# A nanobody against a bacterial PsbP C-terminal domain-containing protein

A lysine on a target loop puts a positive charge beside a patch of phenylalanines and other hydrophobic residues. This site, on a bacterial PsbP C-terminal domain-containing protein, is where the nanobody sits. All structures and binding effects here come from computation, and none is measured.

Target sequence: MQKIKYILVFIFVLSLCKYSFSQKGFEFTDDSYKFKITFSEGWQKPKTEETDNKDVKSYNFSKKNDSSNTIMILAFKFQTIKKLDDFIYVLEKDASLNIPPKSGDFASMDAGNYEYKSVMYKDKNFTELIYYYVTKVEKAEENYAYMIRLISSKYNTKIENSFKDIVNSFKPQIQ

Starting nanobody: EVQLVESGGGLVQAGGSLRLSCVASGIGASTEFMAWYRQPPGNERDWVATILLSLTSYADSVKGRFTVSRDNAKNTLYLQMNSLEPEDTATYYCWDVESDIWGQGTLVTVSS

Structure prediction before any mutation:
């Protein structure tokens, strides 16, 4: 009985440890800004800042032992539906964001109750892949917008694929 | 339709202050996503500040001297301008990003 009990406890502990530690990445969920995103191994919980009115929040994700790659999210809580191209235009013009020059053309996706565009930006020091999202839920009290910046000083195809795996897991949690 | 009316411009000496107002009205009007621009005499319209909910952004030339704010109850956008310089002389416009509507502008003249 005691030997069987330790075997069952050991199996449960291994299963719990596997569940806790074999999830080599993590899923980040924000219930207030209505999104989830899954990070691969090595990424850490974000540093966050939120405005006093709780209508804008920033998330800065860093990778352990890797100063060359950063993922930043800026989330907005609007009372009305915003046009994606207007959202992009204003953010691209905001010099305080320090976005490098645009490189290439927008790729677009319309998922019905949200849509997004993405494009690459780069200069001699950094490459950024940026995704811009707006939600389009009619009759909702709130709609959301997001800017996801995937930033690398060592951008290559391996880094690009890693970033796309992460950002492709991003999903607005809207009705 | 959205209508924007700027006010509060005038003549002020260098080092002085002014507060501009932009009142938004009409169906679909809001202050959630707006900007201030200015047009110096004989020049193109330049970006001054953006408000995106509680996120505020400023051109380097005005950072630390100008502050944008909003009063949602009055549907009004403000631009507080301190430590004014002659180079701040311009017609100031508010812009509603969603409707692409501009106000008529209010003239600010800063004398040395």
């Amino acid at each position: 009985m005691q030997k069987i009990k330790y075997i069952l406890v050991f199996i449960f502990v291994l299963s719990l440890c596997k569940y806790s530690f074999s999830q080599k990445g993590f899923e980040f969920t924000d219930d207030s800004y209505k999104f989830k995103i899954t990070f691969s191994e090595g990424w850490q919980k974000p540093k966050t800042e939120e405005t006093d009115n709780k209508d804008v929040k920033s998330y800065n994700f860093s990778k352990k032992n890797d100063s060359s790659n950063t993922i930043m999210i800026l989330a907005f809580k609007f009372q009305t539906i915003k046009k994606l191209d207007d959202f992009i235009y204003v953010l691209e013009k905001d010099a305080s964001l320090n976005i490098p020059p645009k490189s290439g053309d927008f790729a677009s996706m319309d998922a019905g109750n949200y849509e997004y565009k993405s494009v690459m930006y780069k200069d001699k020091n950094f490459t950024e892949l940026i995704y811009y999202y707006v939600t389009k839920v009619e009759k909702a009290e709130e709609n959301y917008a997001y800017m996801i910046r995937l930033i690398s000083s060592k951008y290559n195809t391996k880094i690009e694929n890693s970033f796309k795996d992460i950002v492709n897991s991003f999903k607005p949690q809207i009705q | 339709e959205v209508q924007l009316v700027e006010s509060g411009g005038g003549l002020v000496q260098a080092g002085g202050s002014l507060r501009l107002s932009c009142v938004a009205s009409g169906i679909g009007a809001s202050t959630e996503f707006m900007a201030w621009y200015r047009q110096p005499p004989g020049n193109e319209r330049d970006w001054v500040a953006t408000i995106l909910l509680s996120l505020t952004s400023y051109a380097d030339s005005v950072k630390g001297r100008f502050t944008v704010s909003r009063d949602n109850a009055k549907n009004t956008l403000y631009l507080q301008m301190n430590s004014l310089e002659p180079e701040d002389t311009a017609t100031y416009y508010c812009w509603d990003v969603e409707s692409d509507i501009w106000g008529q502008g209010t003239l600010v003249t800063v004398s040395s």

Numbering runs sequentially along each chain and follows no antibody scheme. Each candidate is built from the best design so far and compared with it.

## The charged and polar rim

The first candidate, S99N, replaces a CDR3 serine that makes no lasting contact with the target. Predicted binding is essentially unchanged, and the swap is not kept. The asparagine also stays clear of the target, which probably explains the indifference.

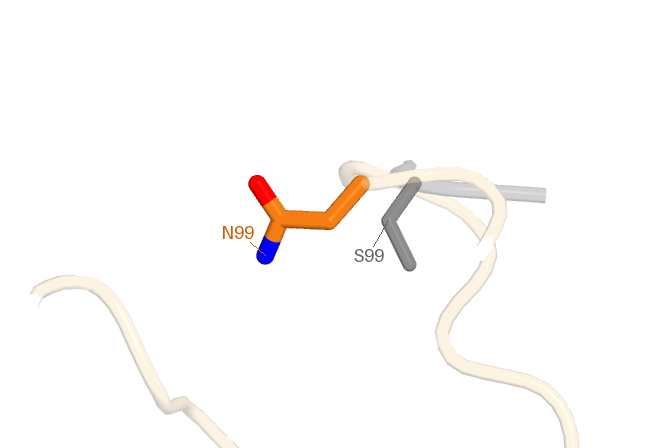
S99N, old side chain in gray and new in orange, with no target residue (blue in other close-ups) near enough to draw. These views use one predicted model apiece and draw its polar contacts as dashes; the discussion ignores those that don't recur across predictions.

Next comes E32Y/S54P/E98Y. The binder's E32 and E98 form salt bridges with target K82, and E32 also hydrogen-bonds to Q79 and T80. Binder S54 rests on target T51 and hydrogen-bonds to N53 and D55. This candidate underperforms badly in silico, with no reliable binding pose. Both charges facing K82 are gone and proline cannot donate hydrogen bonds, so any of the swaps could be responsible.

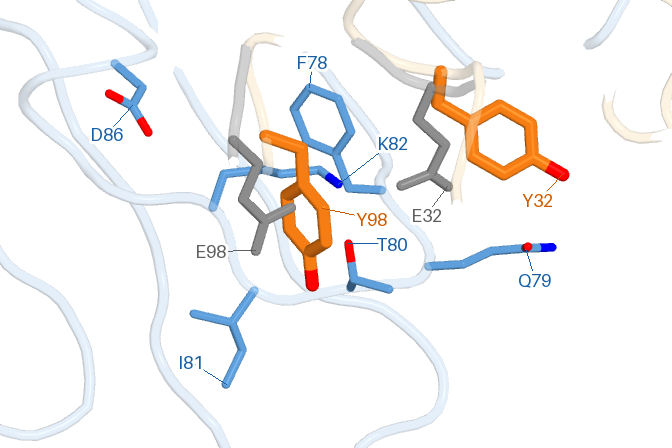
E32Y and E98Y overlaid on the earlier pose, near target F78, Q79, T80 and K82.

L52S/S54Y/V97T alters S54 along with two hydrophobic binder residues: L52, which lies against target F76 and F78, and V97, against D86 and V90. The calculation strongly disfavors it and leaves its placement uncertain. Polar groups probably suit these nonpolar contacts poorly, and tyrosine may crowd the serine's niche.

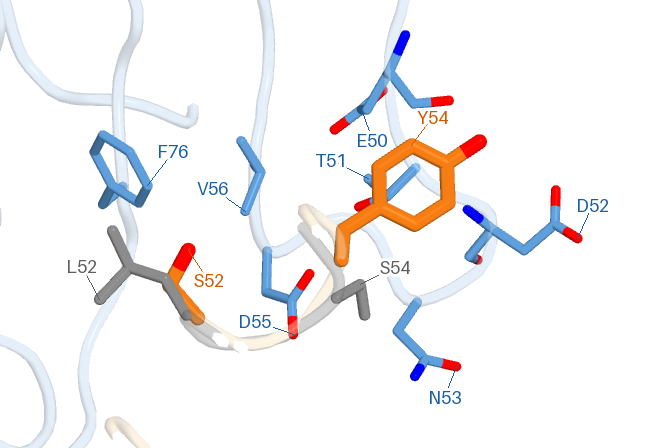
S54Y and L52S overlaid on the earlier pose, near target T51, N53, D55 and F76.

L53K/S54Y/L55N rewrites the tip of CDR2. Beside S54, binder L53 touches target D55, V56, F76, K77 and F78, while binder L55 touches V56 and F76. A much weaker binder is expected, and no dependable pose emerges. Putting a charge and an amide on this largely hydrophobic surface is a likely cost, though S54Y may contribute.

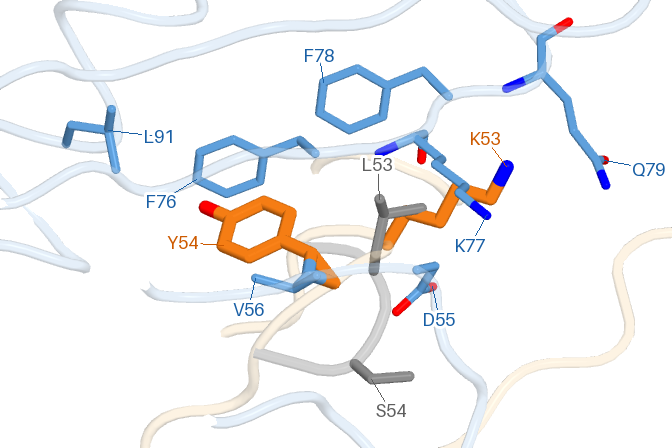
L53K and S54Y, with target D55, V56, F76, K77 and F78.

E32N/E98N changes only the two glutamates paired with target K82. The pair is expected to reduce affinity sharply, and the complex cannot be modelled with confidence. Asparagine is shorter and neutral, which suggests that the lysine needs an acidic partner, without showing which glutamate matters more.

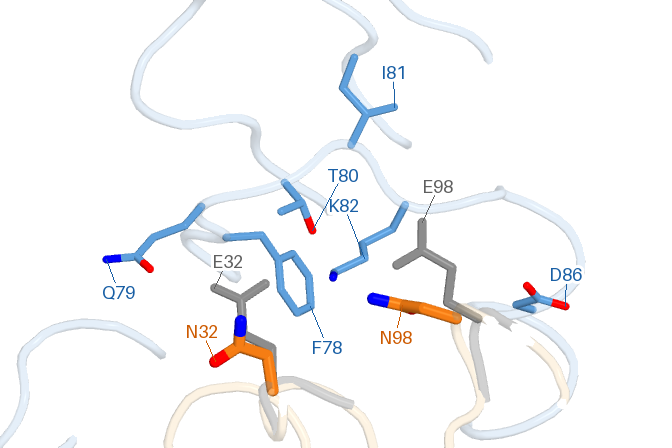
E32N and E98N overlaid on the earlier pose, near target Q79, T80, K82 and D86.

## The hydrophobic patch

In F33D/L52N, the binder gives up F33, which lies on target D86, F87 and V90 in a helix, and L52, which covers F76 and F78. These swaps are expected to hurt greatly. No convincing pose remains, plausibly because both remove hydrophobic cover and the aspartate would face the like charge of target D86.

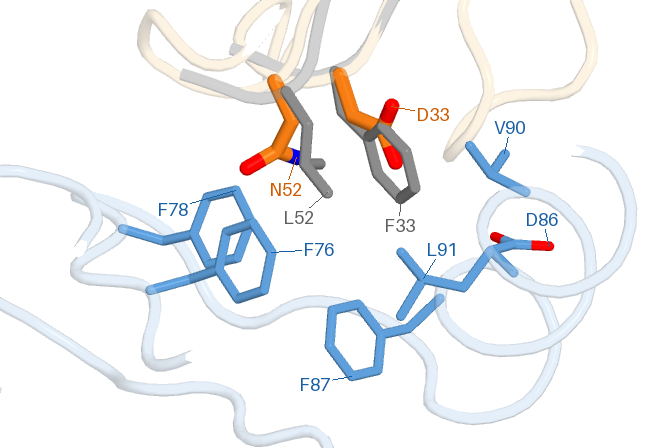
L52N and F33D overlaid on the earlier pose, near target F76, F78, D86, F87 and V90.

L53F/W95V/E98N spans three binder contacts: L53 on the target strand around F76 and F78, W95 on Y89, and E98 with K82. It falls far behind the starting design in silico, and its pose is unresolved. A bulkier residue at 53, a smaller one at 95 and a lost charge could each play a part.

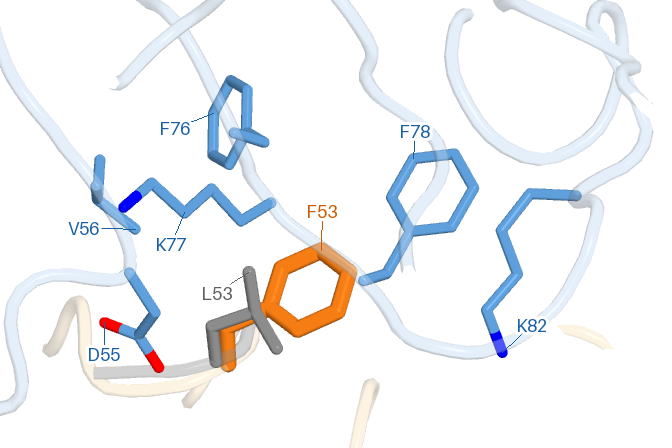
L53F, with target D55, V56, F76, K77, F78 and K82.

S54Y/L55M replaces the binder serine bonded to target N53 and D55, and the leucine on V56 and F76. It is heavily disfavored by the calculation, with no trustworthy pose. Since methionine stays hydrophobic, the tyrosine is the likelier cause, although S54Y is never tested alone.

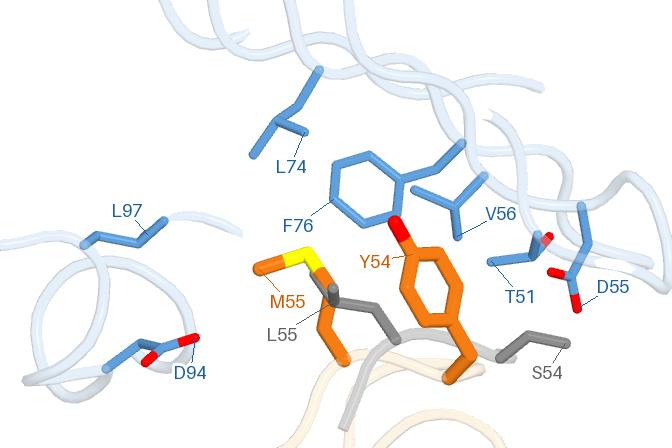
S54Y and L55M, with target T51, D55, V56, L74 and F76.

L53I/L55I changes the shape of the two binder leucines that share target V56 and F76. This candidate is expected to be a weaker binder. I53 loses target F76 and K77, while I55 leaves V56 and picks up L91 and D94. Between them, S54 loses its side-chain hydrogen bonds, so branching close to the backbone may be shifting the loop.

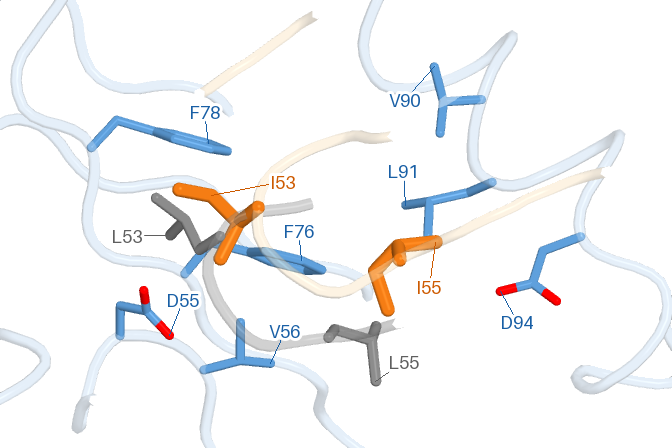
L53I and L55I, with target D55, V56, F76, F78, L91 and D94.

L53F now appears alone, replacing the leucine that stretches from target D55 and V56 to F76, K77 and F78. It underperforms in silico. The ring misses F76, and binder E32 loses its contacts with F78 and Q79. Leucine seems to fit this spot without disturbing its neighbors.

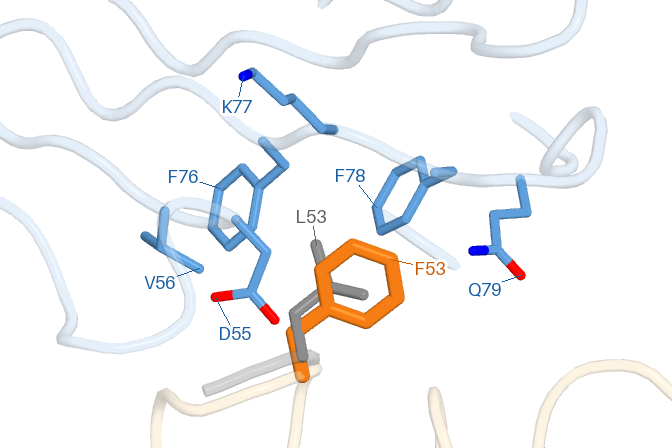
L53F, with target D55, V56, F76, K77, F78 and Q79.

F33M replaces the CDR1 ring that rests on target D86, F87 and V90. It outperforms the starting design by a wide margin in silico and becomes the best design so far. M33 touches target K82, D86 and V90, and binder L52 now reaches V90, though S57 loses a hydrogen bond to target D94. A flexible hydrophobic chain may let the surfaces settle together, but the contacts do not fully explain so large a gain.

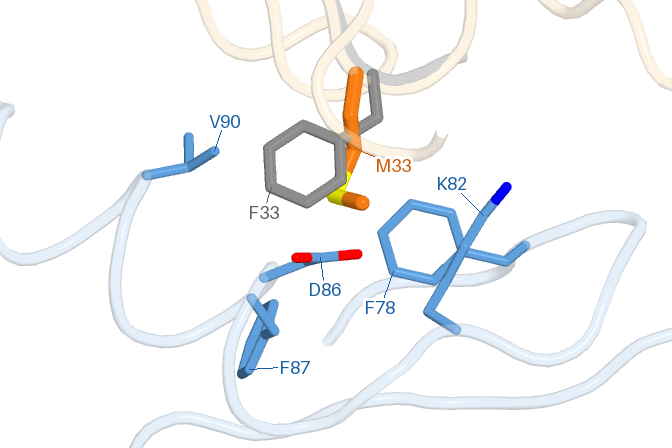
F33M, with target F78, K82, D86, F87 and V90.

With M33 in place, L52F enlarges a binder residue that now touches target F76, F78, F87, V90 and L91. The swap is expected to hurt and is dropped. Phenylalanine keeps the same partners, while binder L53 loses target K77. Crowding is possible, but the contacts offer little explanation.

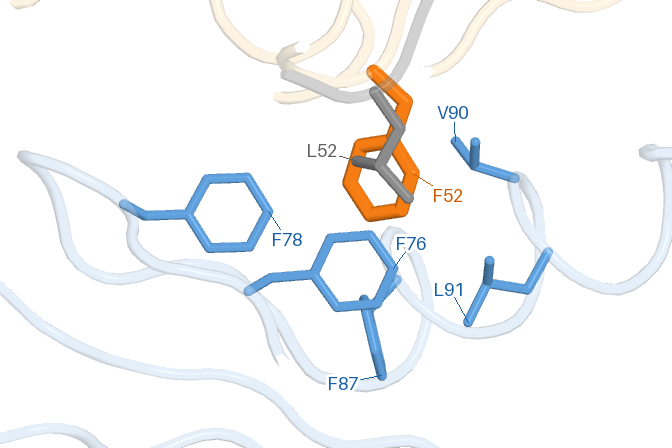
L52F, with target F76, F78, F87, V90 and L91.

L52I/L55F/E98D changes that same leucine, along with binder L55, now touching only target F76, and E98, paired with K82. The calculation favors this candidate, and all three swaps are carried forward. I52 retains target F76, F78 and V90, and F55 spreads over V56, L74 and F76. D98 keeps the salt bridge despite lying near the like charge of target D86. Binder W47 and S57 also engage target D94. The wider reach of F55 may help, but no swap can be credited separately.

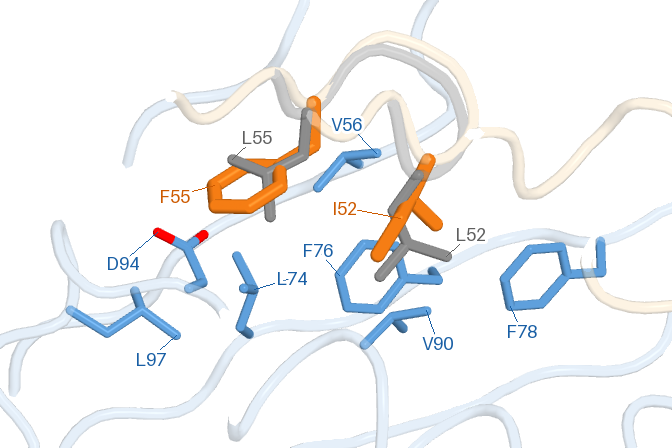
L52I and L55F, with target V56, L74, F76, F78 and V90.

## The flanks of the patch

S30T/L53Y/F55W enlarges binder S30, hydrogen-bonded to target K82, L53, on the strand at F76 to F78, and F55, on V56, L74 and F76. A far weaker binder is expected, so none is kept. T30 only grazes target T80 and K82. Y53 bonds to the Q79 backbone but loses V56, F76 and K77, while W55 extends to L91 and D94. Binder S54 loses hydrogen bonds to target N53 and D55, suggesting that the larger rings displace CDR2.

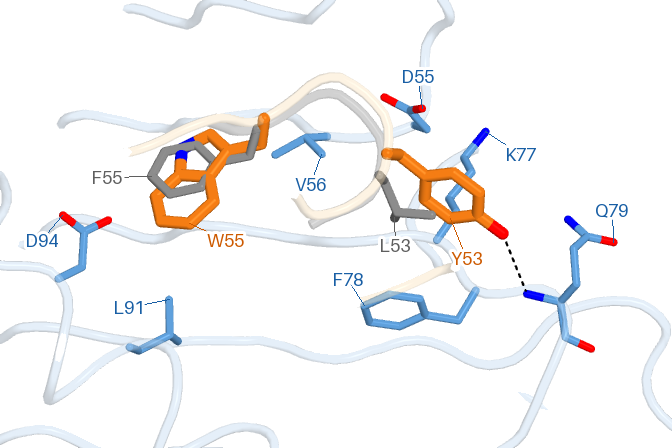
F55W and L53Y, with target D55, V56, F78, Q79, L91 and D94.

T50I/T56I replaces two CDR2 threonines: T50 just brushes target V90, and T56 has no persistent contact. The pair is expected to enhance affinity and is kept. I50 lies against target V90, K93 and D94, and binder I52 reaches L91, while I56 stays off the target. Fuller packing on the helix by I50 is the likely reason, though the swaps are not separated.

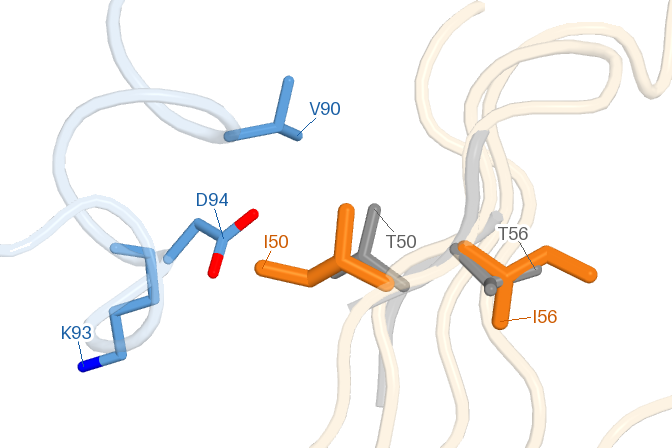
T50I and T56I, with target V90, K93 and D94.

## The interface as a whole

The best design overall carries F33M/T50I/L52I/L55F/T56I/E98D. It far outperforms the starting nanobody in silico, and its interface is predicted with confidence.

Final nanobody: EVQLVESGGGLVQAGGSLRLSCVASGIGASTEMMAWYRQPPGNERDWVAIIILSFISYADSVKGRFTVSRDNAKNTLYLQMNSLEPEDTATYYCWDVDSDIWGQGTLVTVSS

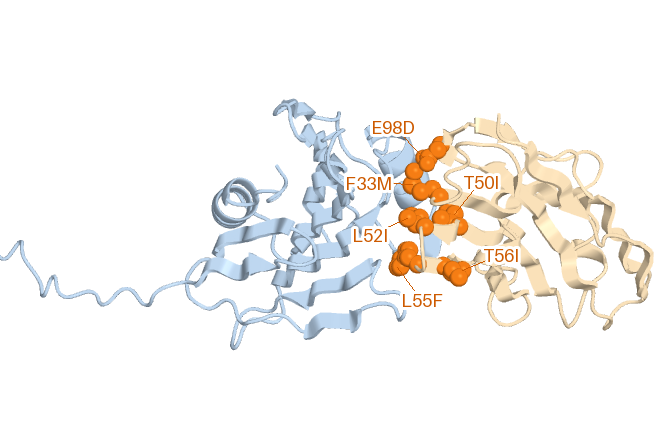
The final complex, target in pale blue and binder in pale orange, with side chains that differ from the start as orange spheres.

The predictions favor a closely fitted hydrophobic surface over target V56, L74, F76, F78, F87, V90 and L91. On the binder, that means methionine at 33, the clearest single gain, with isoleucine at 50, isoleucine or leucine at 52, leucine at 53 and phenylalanine at 55. Binder W95 and V97, changed only alongside other swaps, cover the helix at target Y89 and V90.

At the rim, the predictions favor acidic binder residues at 32 and 98 facing target K82, and a small hydrogen-bonding serine at 54 for target N53 and D55. They argue against polar or charged residues in the hydrophobic center, aromatic rings at binder positions 52 and 53, and neutralizing both partners of K82.